The target is peptide methionine sulfoxide reductase MsrB, an enzyme that repairs oxidized methionine in proteins. The site consists of strands and surrounding loops that mix aromatic and charged side chains.

Target sequence: MDKVQKTDEEWRRELTAEQYHVTREKGTERPFSGEYDKTKETGTYLCVACGNPLFTSETKFDSGSGWPSFSAPLSQESVRTEEDDKLFMRRTEVLCSRCDAHLGHVFDDGPQPTGQRYCMNSVALKLEKEGEKK

The starting minibinder has 76 residues: QFLSMYPFDFSGLKTLRQFELMDEFFRDMIEYVKDRLARAKRNGEDSRDIERFLRNLQAEYERFLRVWEDWKRRNQ

Co-folded model of the target and the binder:
Amino acid sequence: MDKVQKTDEEWRRELTAEQYHVTREKGTERPFSGEYDKTKETGTYLCVACGNPLFTSETKFDSGSGWPSFSAPLSQESVRTEEDDKLFMRRTEVLCSRCDAHLGHVFDDGPQPTGQRYCMNSVALKLEKEGEKK
Amino acid sequence: QFLSMYPFDFSGLKTLRQFELMDEFFRDMIEYVKDRLARAKRNGEDSRDIERFLRNLQAEYERFLRVWEDWKRRNQ
């Protein structure tokens, strides 16, 4: 896996304020507000910061949660996880394995067979639709 | 599937400041979701998921308030 490392200053120049806040400052977009919450289009969800392929539309499902949800990452090497011990929630943080962008959290209440729900911030993702490479 | 942000683990709250920050989080989120729900209804959107989210959020806030009240009694 080719790592991407940049300074905070470099990330601020390349990312919008919202993207930086979510991916580098571990912010969370408001529920029911994100571009990809209800999206049904076929394609691959890339890390908005570094372009690492993270999720396929095939694992996306409508969780009703207000955030886009996936039952699995594209591969086990696409993301990594850390324990999040923030004062009001005990959660498992999901990060881009390539650039350490904060993406969201994973929960154990997802659909079978994985039982997992990757609850992602739309702002951290970019959908590469089939055919977009024209 | 707001319950899937669950569990809110209030057992880690130990200081007044932590309780105040959690209270602020709940109040801010409830205010936002109420406004989002009102917008959905005005625009003719299906609001059922938003309604469920708000109900679950309010229930968790009530549980939080009970935990905080119990903490206050132990720490006075």

The binder's two helices meet target Arg30, Pro31, Phe32 and Trp67, and its first helix also reaches target Leu87 and Phe88. Its N-terminal loop touches target Met89 and Arg117. All complexes described here are computer models, and all binding outcomes are predicted from them rather than measured. Each design is made from and compared with the running best, initially the starting sequence.

The first design combines leucine 21 to phenylalanine with arginine 36 to lysine, and is predicted to diminish binding sharply. Binder Phe21 sits closer against target Leu87 than leucine does, while binder Lys36, like arginine, rests on target Phe32 and hydrogen bonds to its backbone. Binder Ser4 also gains contact with target Trp67. These contacts do not explain the loss, and neither first-helix mutation can be blamed alone.

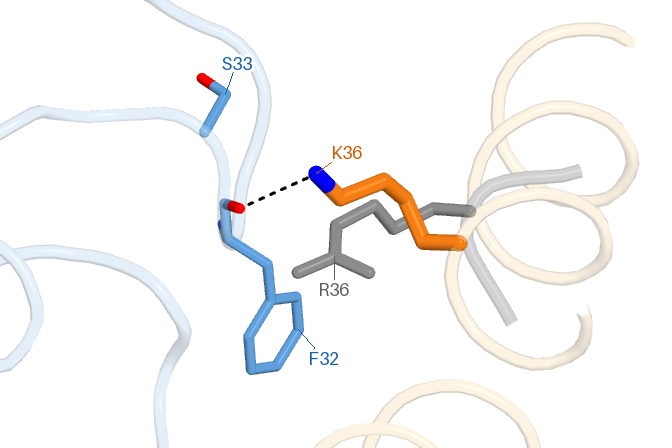
Arginine 36 to lysine beside target Phe32 and Ser33, with the old side chain gray, the new one orange and target residues blue. Here and below, any dashes link polar atoms that lie close in one sampled model; only those that persist from model to model count as bonds in the text.

Changing methionine 29 to valine gives a design that is inferior by the score. Methionine extends from the first helix to target Pro31, whereas valine only grazes target Arg30. A short, beta-branched side chain may both fall short of the proline and suit the helix poorly.

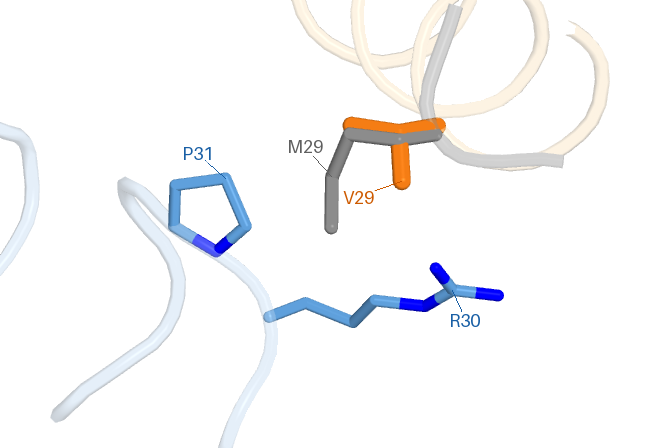
Methionine 29 to valine, with target Arg30 and Pro31.

Methionine 29 to leucine is predicted to be tolerated. Leucine preserves the contact with target Pro31, suggesting that another nonpolar side chain of adequate length can do the same job. With no gain, the starting sequence remains the running best.

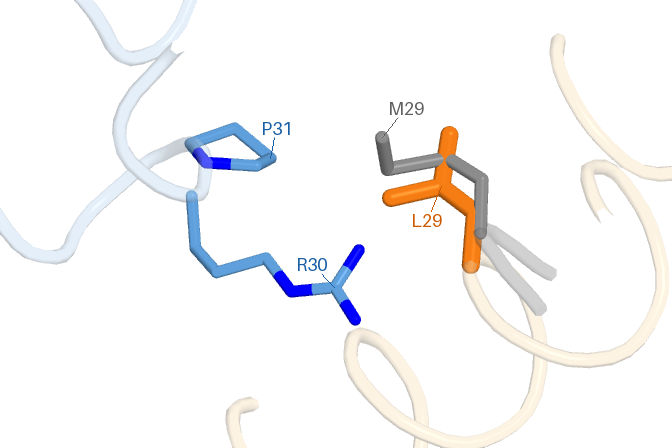
Methionine 29 to leucine, with target Arg30 and Pro31.

Mutating glutamine 1 to threonine leaves predicted binding about the same. Glutamine only brushes target Ser63, and threonine has no lasting partner, so little appears to depend on this terminal side chain.

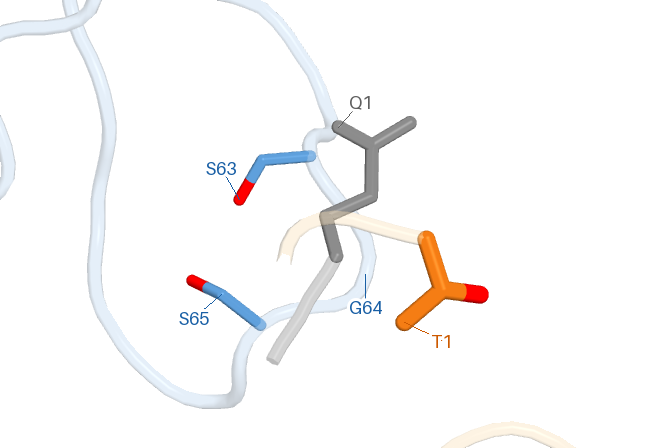
Glutamine 1 to threonine near target Ser63, Gly64 and Ser65.

Methionine 22 to alanine is predicted to boost binding and becomes the running best. In the first helix, methionine lies against target Leu87 and Phe88; alanine keeps only the latter contact. Meanwhile, binder Phe10 and Phe26 close in on target Phe88, and binder Asp9 forms a backbone-to-backbone hydrogen bond with it. The smaller side chain plausibly makes room for the target's ring to settle among the binder's aromatic residues.

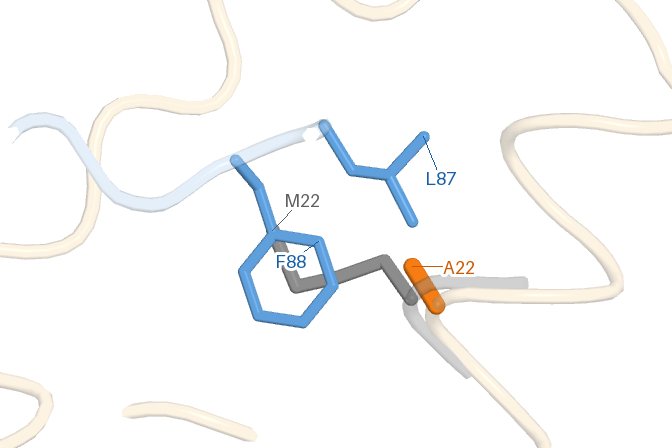
Methionine 22 to alanine beside target Leu87 and Phe88.

Together, valine 33 to phenylalanine and isoleucine 50 to tryptophan are predicted to be severely damaging. In the running best, binder Val33 on the first helix lightly touches target Pro31, and binder Ile50 on the second rests against target Phe32. The variant cannot be placed reliably on the target, so its contacts are unknown. The large rings may crowd the interface or the helices themselves, but their effects are not separable.

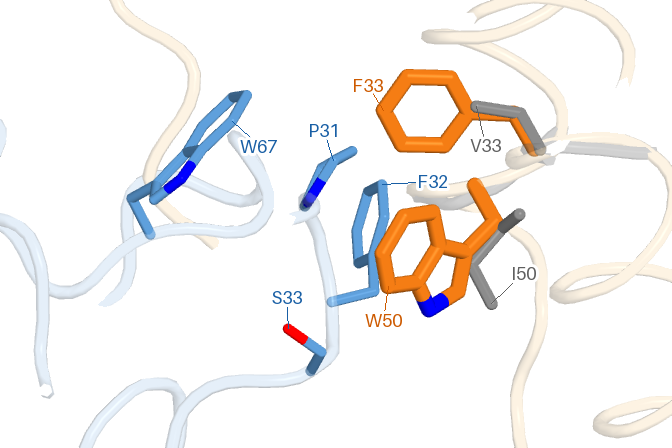
Valine 33 to phenylalanine and isoleucine 50 to tryptophan, overlaid on the earlier pose with target Pro31, Phe32, Ser33 and Trp67.

A design carrying arginine 52 to lysine is level with the running best by the score. This second-helix position keeps its positive charge and gives up only a glancing contact with target Gly64, consistent with a peripheral role.

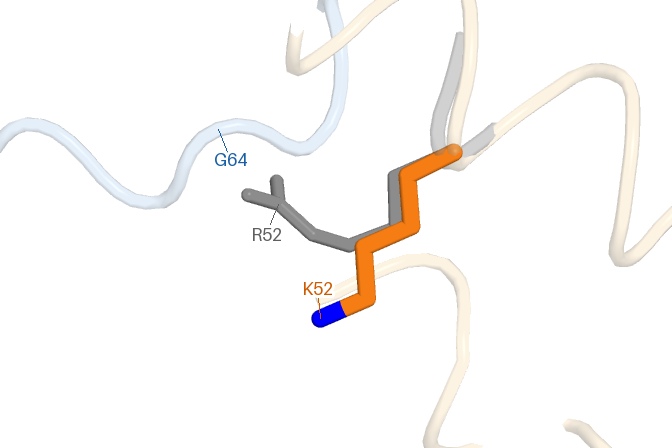
Arginine 52 to lysine near target Gly64.

Tyrosine 32 to isoleucine is predicted to diminish binding greatly. From the first helix, tyrosine lies against target Arg30 and Pro31 and hydrogen bonds to the proline's backbone. Isoleucine retains only the arginine contact, and the salt bridge from binder Asp28 to target Arg30 also disappears. Tyrosine probably suits this loop because it offers both a flat ring for the proline and a hydroxyl for the backbone, neither of which isoleucine supplies.

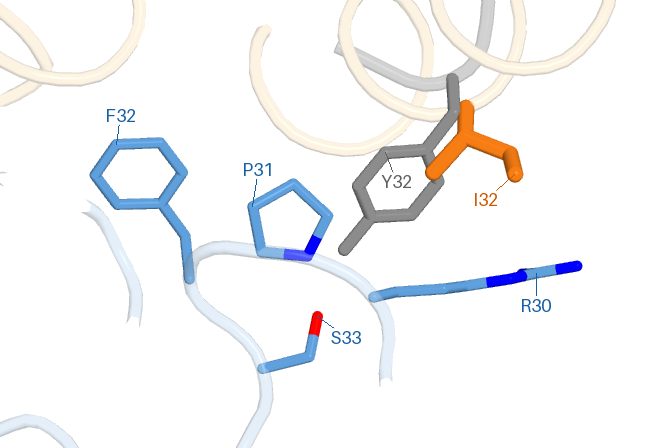
Tyrosine 32 to isoleucine, with target Arg30, Pro31, Phe32 and Ser33.

Pairing serine 4 to tyrosine with glutamine 18 to tryptophan is predicted to be tolerated, without benefit. In the binder's loop, Tyr4 keeps serine's contacts with target Trp67 and Phe107, reaches target Cys119, and hydrogen bonds to target Arg91 and His105. In the first helix, Trp18 loses glutamine's contact with target Leu87, from which binder Leu13 also separates. Gains and losses may cancel, and neither mutation is kept.

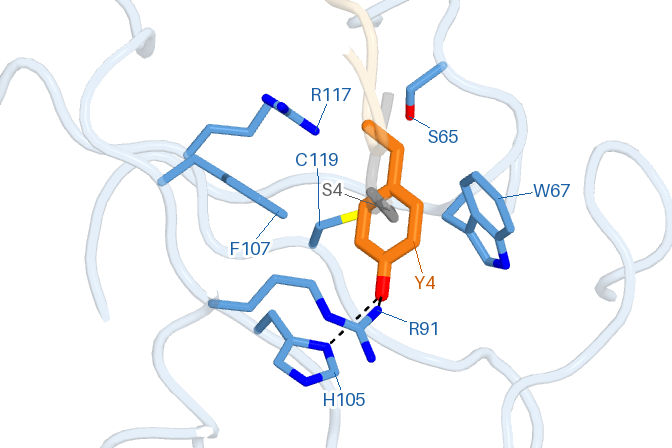
Serine 4 to tyrosine among target Trp67, Arg91, His105, Phe107 and Cys119.

With phenylalanine 8 to isoleucine, predicted binding is essentially unchanged. This loop position still touches target Phe88 but no longer Met89. Also lost are the contacts of binder Phe2 with target Arg117 and binder Leu13 with target Leu87, along with the backbone bond from binder Asp9 to target Phe88. The contacts do not show why these losses cost so little.

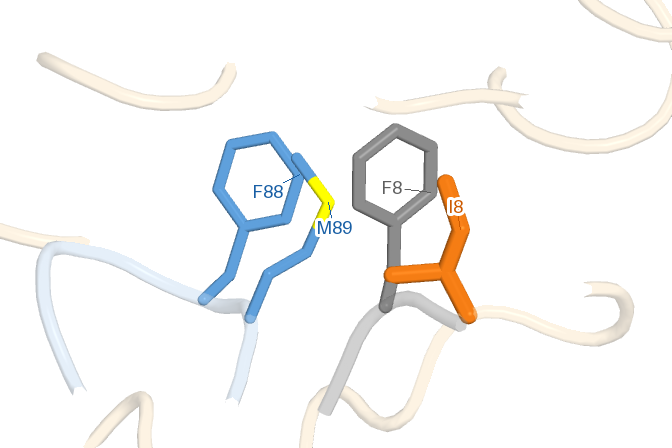
Phenylalanine 8 to isoleucine beside target Phe88 and Met89.

The design with phenylalanine 2 to asparagine and glycine 12 to phenylalanine is superior by the score, and both loop mutations join Ala22 in the running best. Binder Asn2 gives up phenylalanine's contacts with target Ser63, Asp109 and Arg117. Binder Phe12 meets target Arg90, where glycine has no stable partner; an aromatic face can lie favorably along an arginine. Elsewhere, binder Ser4 and Met5 gain backbone hydrogen bonds to target Arg117 and Arg91, respectively, binder Met5 reaches target Thr28, and binder Phe8 leaves target Met89. The loop appears to resettle, though this comparison alone cannot credit either mutation.

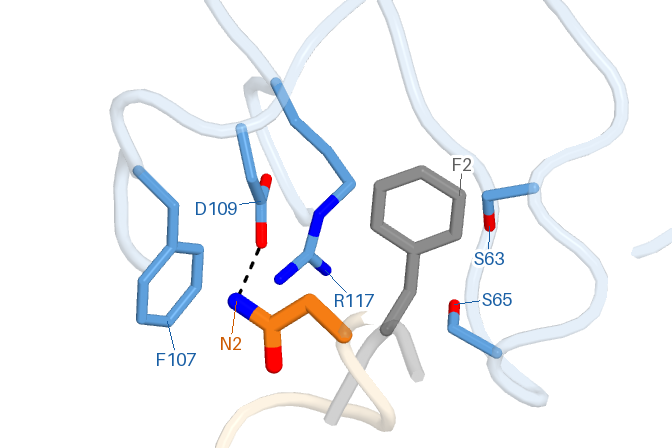
Phenylalanine 2 to asparagine, with target Ser63, Asp109 and Arg117.

Phenylalanine 12 to leucine is predicted to be neutral. Leucine maintains the contact with target Arg90 and adds target Phe88 and Met89, while binder Asp9 forms a salt bridge with that arginine. An aromatic ring therefore seems unnecessary here, but the extra contacts bring no advantage, and the running best keeps Phe12.

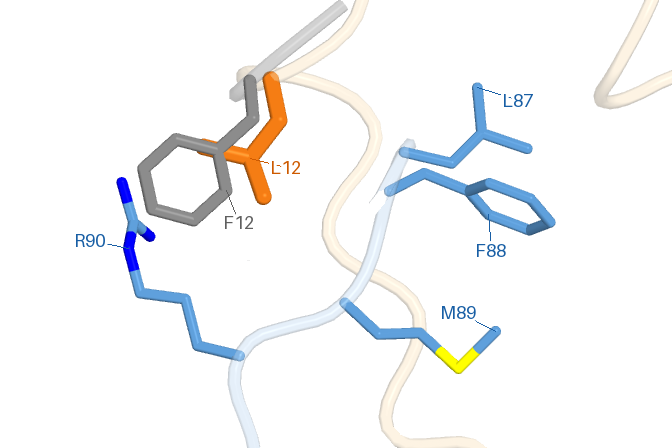
Phenylalanine 12 to leucine alongside target Leu87, Phe88, Met89 and Arg90.

Introducing asparagine 2 to serine with glutamine 58 to glutamate makes little difference by the score. Neither the loop position nor the second-helix position holds a persistent target contact before or after, which may explain why even an added negative charge is accommodated.

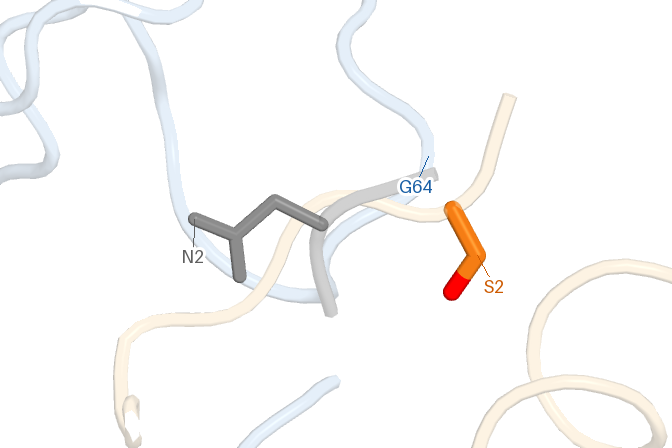
Asparagine 2 to serine near target Gly64, with the old binder overlaid on the new pose.

Proline 7 to asparagine is predicted to be tolerated. Proline nestles against target Met89, Arg91 and Phe107, whereas asparagine hydrogen bonds to the backbone of target Arg90 through both its own backbone and its side chain. Binder Phe8 and Phe25 gain contact with target Met89. The loop seems to exchange one arrangement for another of similar worth, and proline is retained.

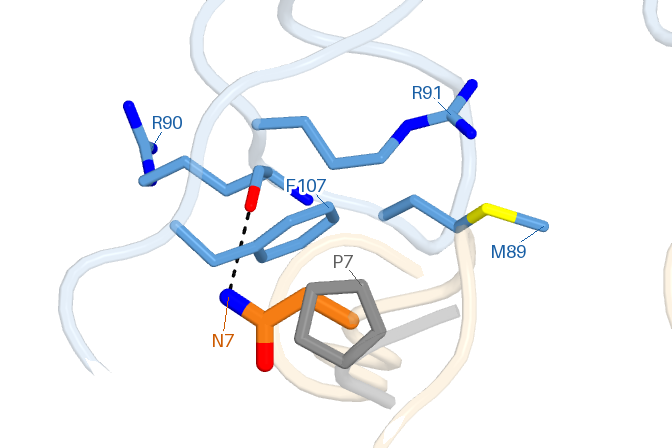
Proline 7 to asparagine, with target Met89, Arg90, Arg91 and Phe107.

Changing alanine 22 to threonine yields a design comparable to the running best by the score. Threonine lacks alanine's contact with target Phe88, but the binder also adopts a different pose, so the result says little about how threonine would fit the original arrangement. Alanine stays.

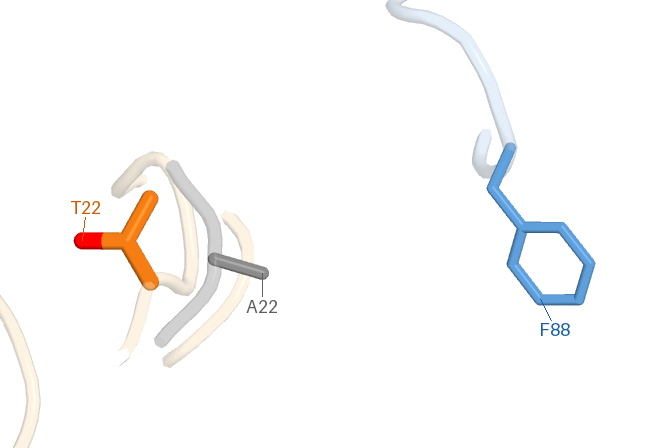
Alanine 22 to threonine near target Phe88.

The combination of phenylalanine 8 to leucine and tyrosine 32 to arginine is far inferior by the score. It removes the binder ring that touches target Phe88 and the tyrosine that engages target Arg30 and Pro31, and no dependable model of the complex emerges. The earlier isoleucine variants at these positions make loss of the tyrosine the likelier cause, although this pair does not isolate it.

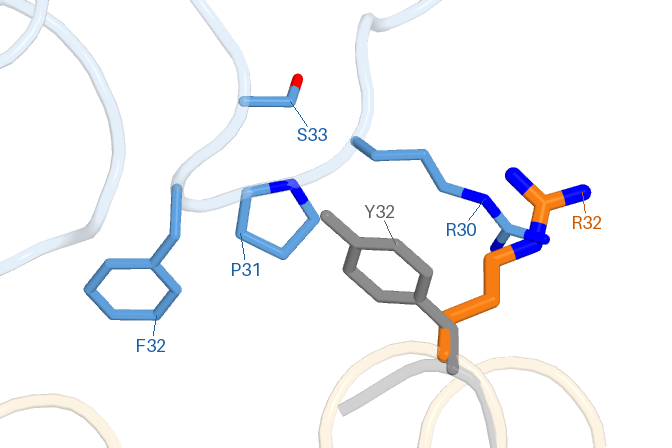
Tyrosine 32 to arginine, superimposed on the earlier pose with target Arg30, Pro31, Phe32 and Ser33.

When proline 7 to asparagine accompanies methionine 29 to alanine, predicted binding holds steady, and neither is carried forward. Binder Asn7 again trades proline's contacts for hydrogen bonds to the backbone of target Arg90, as binder Phe8 and Phe25 reach target Met89. Binder Ala29 leaves target Pro31 and only skims Arg30, and binder Tyr32 loses its hydrogen bond to that proline. Both interactions are thus dispensable in this setting. Valine's earlier penalty may owe more to beta branching than to lost reach, since alanine favors helices, or the other mutations present here may compensate.

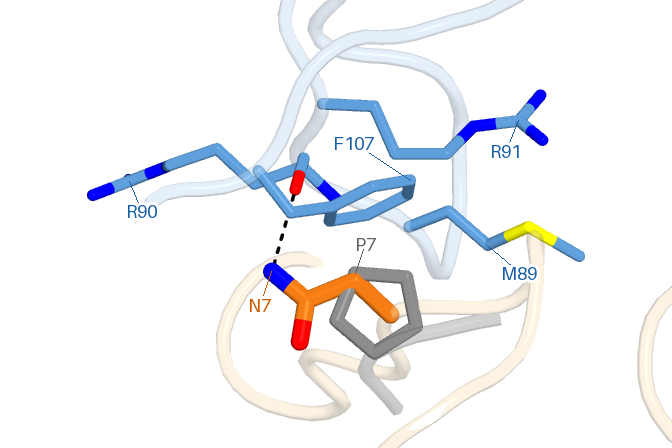
Proline 7 to asparagine in the paired design, beside target Met89, Arg90, Arg91 and Phe107.

Asparagine 2 to phenylalanine is predicted to be advantageous and becomes the running best. It restores the starting residue, yet neither side chain keeps a stable hold on the target here. Direct contacts do not account for the gain; an effect on the loop's shape is one possibility.

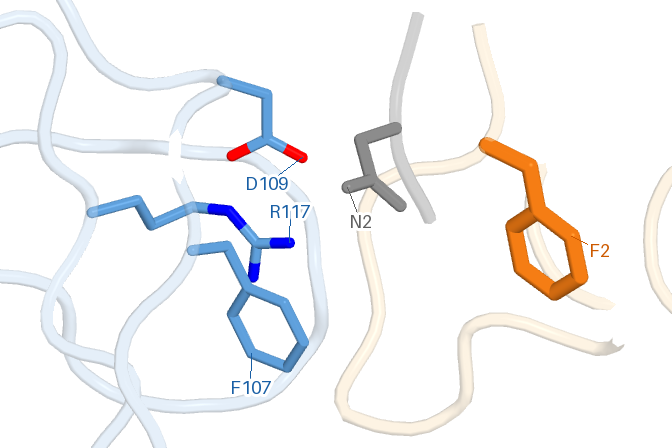
Asparagine 2 to phenylalanine, with target Phe107, Asp109 and Arg117.

This design is the best overall and is far superior to the start by the score. Its net mutations are methionine 22 to alanine and glycine 12 to phenylalanine. Because it differs from the earlier design carrying Ala22 alone only at position 12, its advantage over that design can be assigned to binder Phe12.

Final sequence: QFLSMYPFDFSFLKTLRQFELADEFFRDMIEYVKDRLARAKRNGEDSRDIERFLRNLQAEYERFLRVWEDWKRRNQ

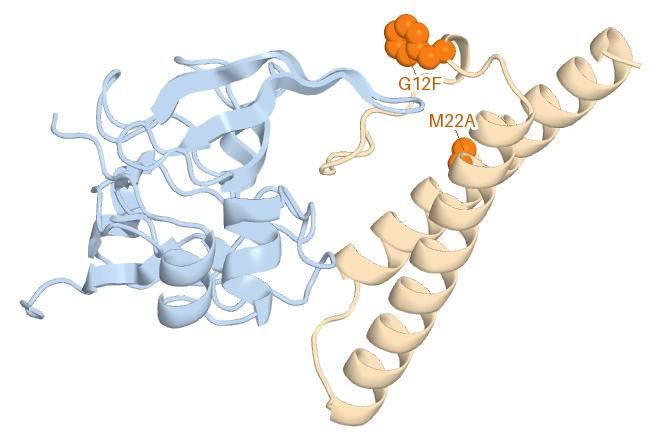
The whole final complex, with the target pale blue, the binder pale orange and side chains that differ from the start as orange spheres.

The predictions favor a binder that covers two exposed hydrophobic patches and lays a loop along the target's strands. At the patch around target Pro31 and Phe32, the clearest preference is for tyrosine at binder position 32, with methionine or leucine at 29. Binder Arg36, Ile50 and Phe53 cover target Phe32, flanked by salt bridges from binder Asp28 and Asp49 to target Arg30 and Lys38, although these residues are not tested individually.

At target Phe88, the models favor a small residue such as alanine at binder position 22, with binder Phe8, Phe10, Leu13, Phe25 and Phe26 surrounding the target's ring. In the binder's loop, they favor phenylalanine or leucine at position 12 against target Arg90, and phenylalanine over asparagine at position 2. Binder Ser4 and Met5 tie this loop to target Arg117 and Arg91 through backbone hydrogen bonds, while binder positions 7 and 8 accept asparagine and isoleucine, respectively.

The predictions argue against replacing binder Tyr32, or placing valine at 29 or methionine at 22. They also disfavor the binder pairs Phe33 with Trp50 and Phe21 with Lys36. Added contacts alone do not reliably improve predicted binding to this target, and a smaller side chain can be the better choice when it leaves room for its neighbors to engage.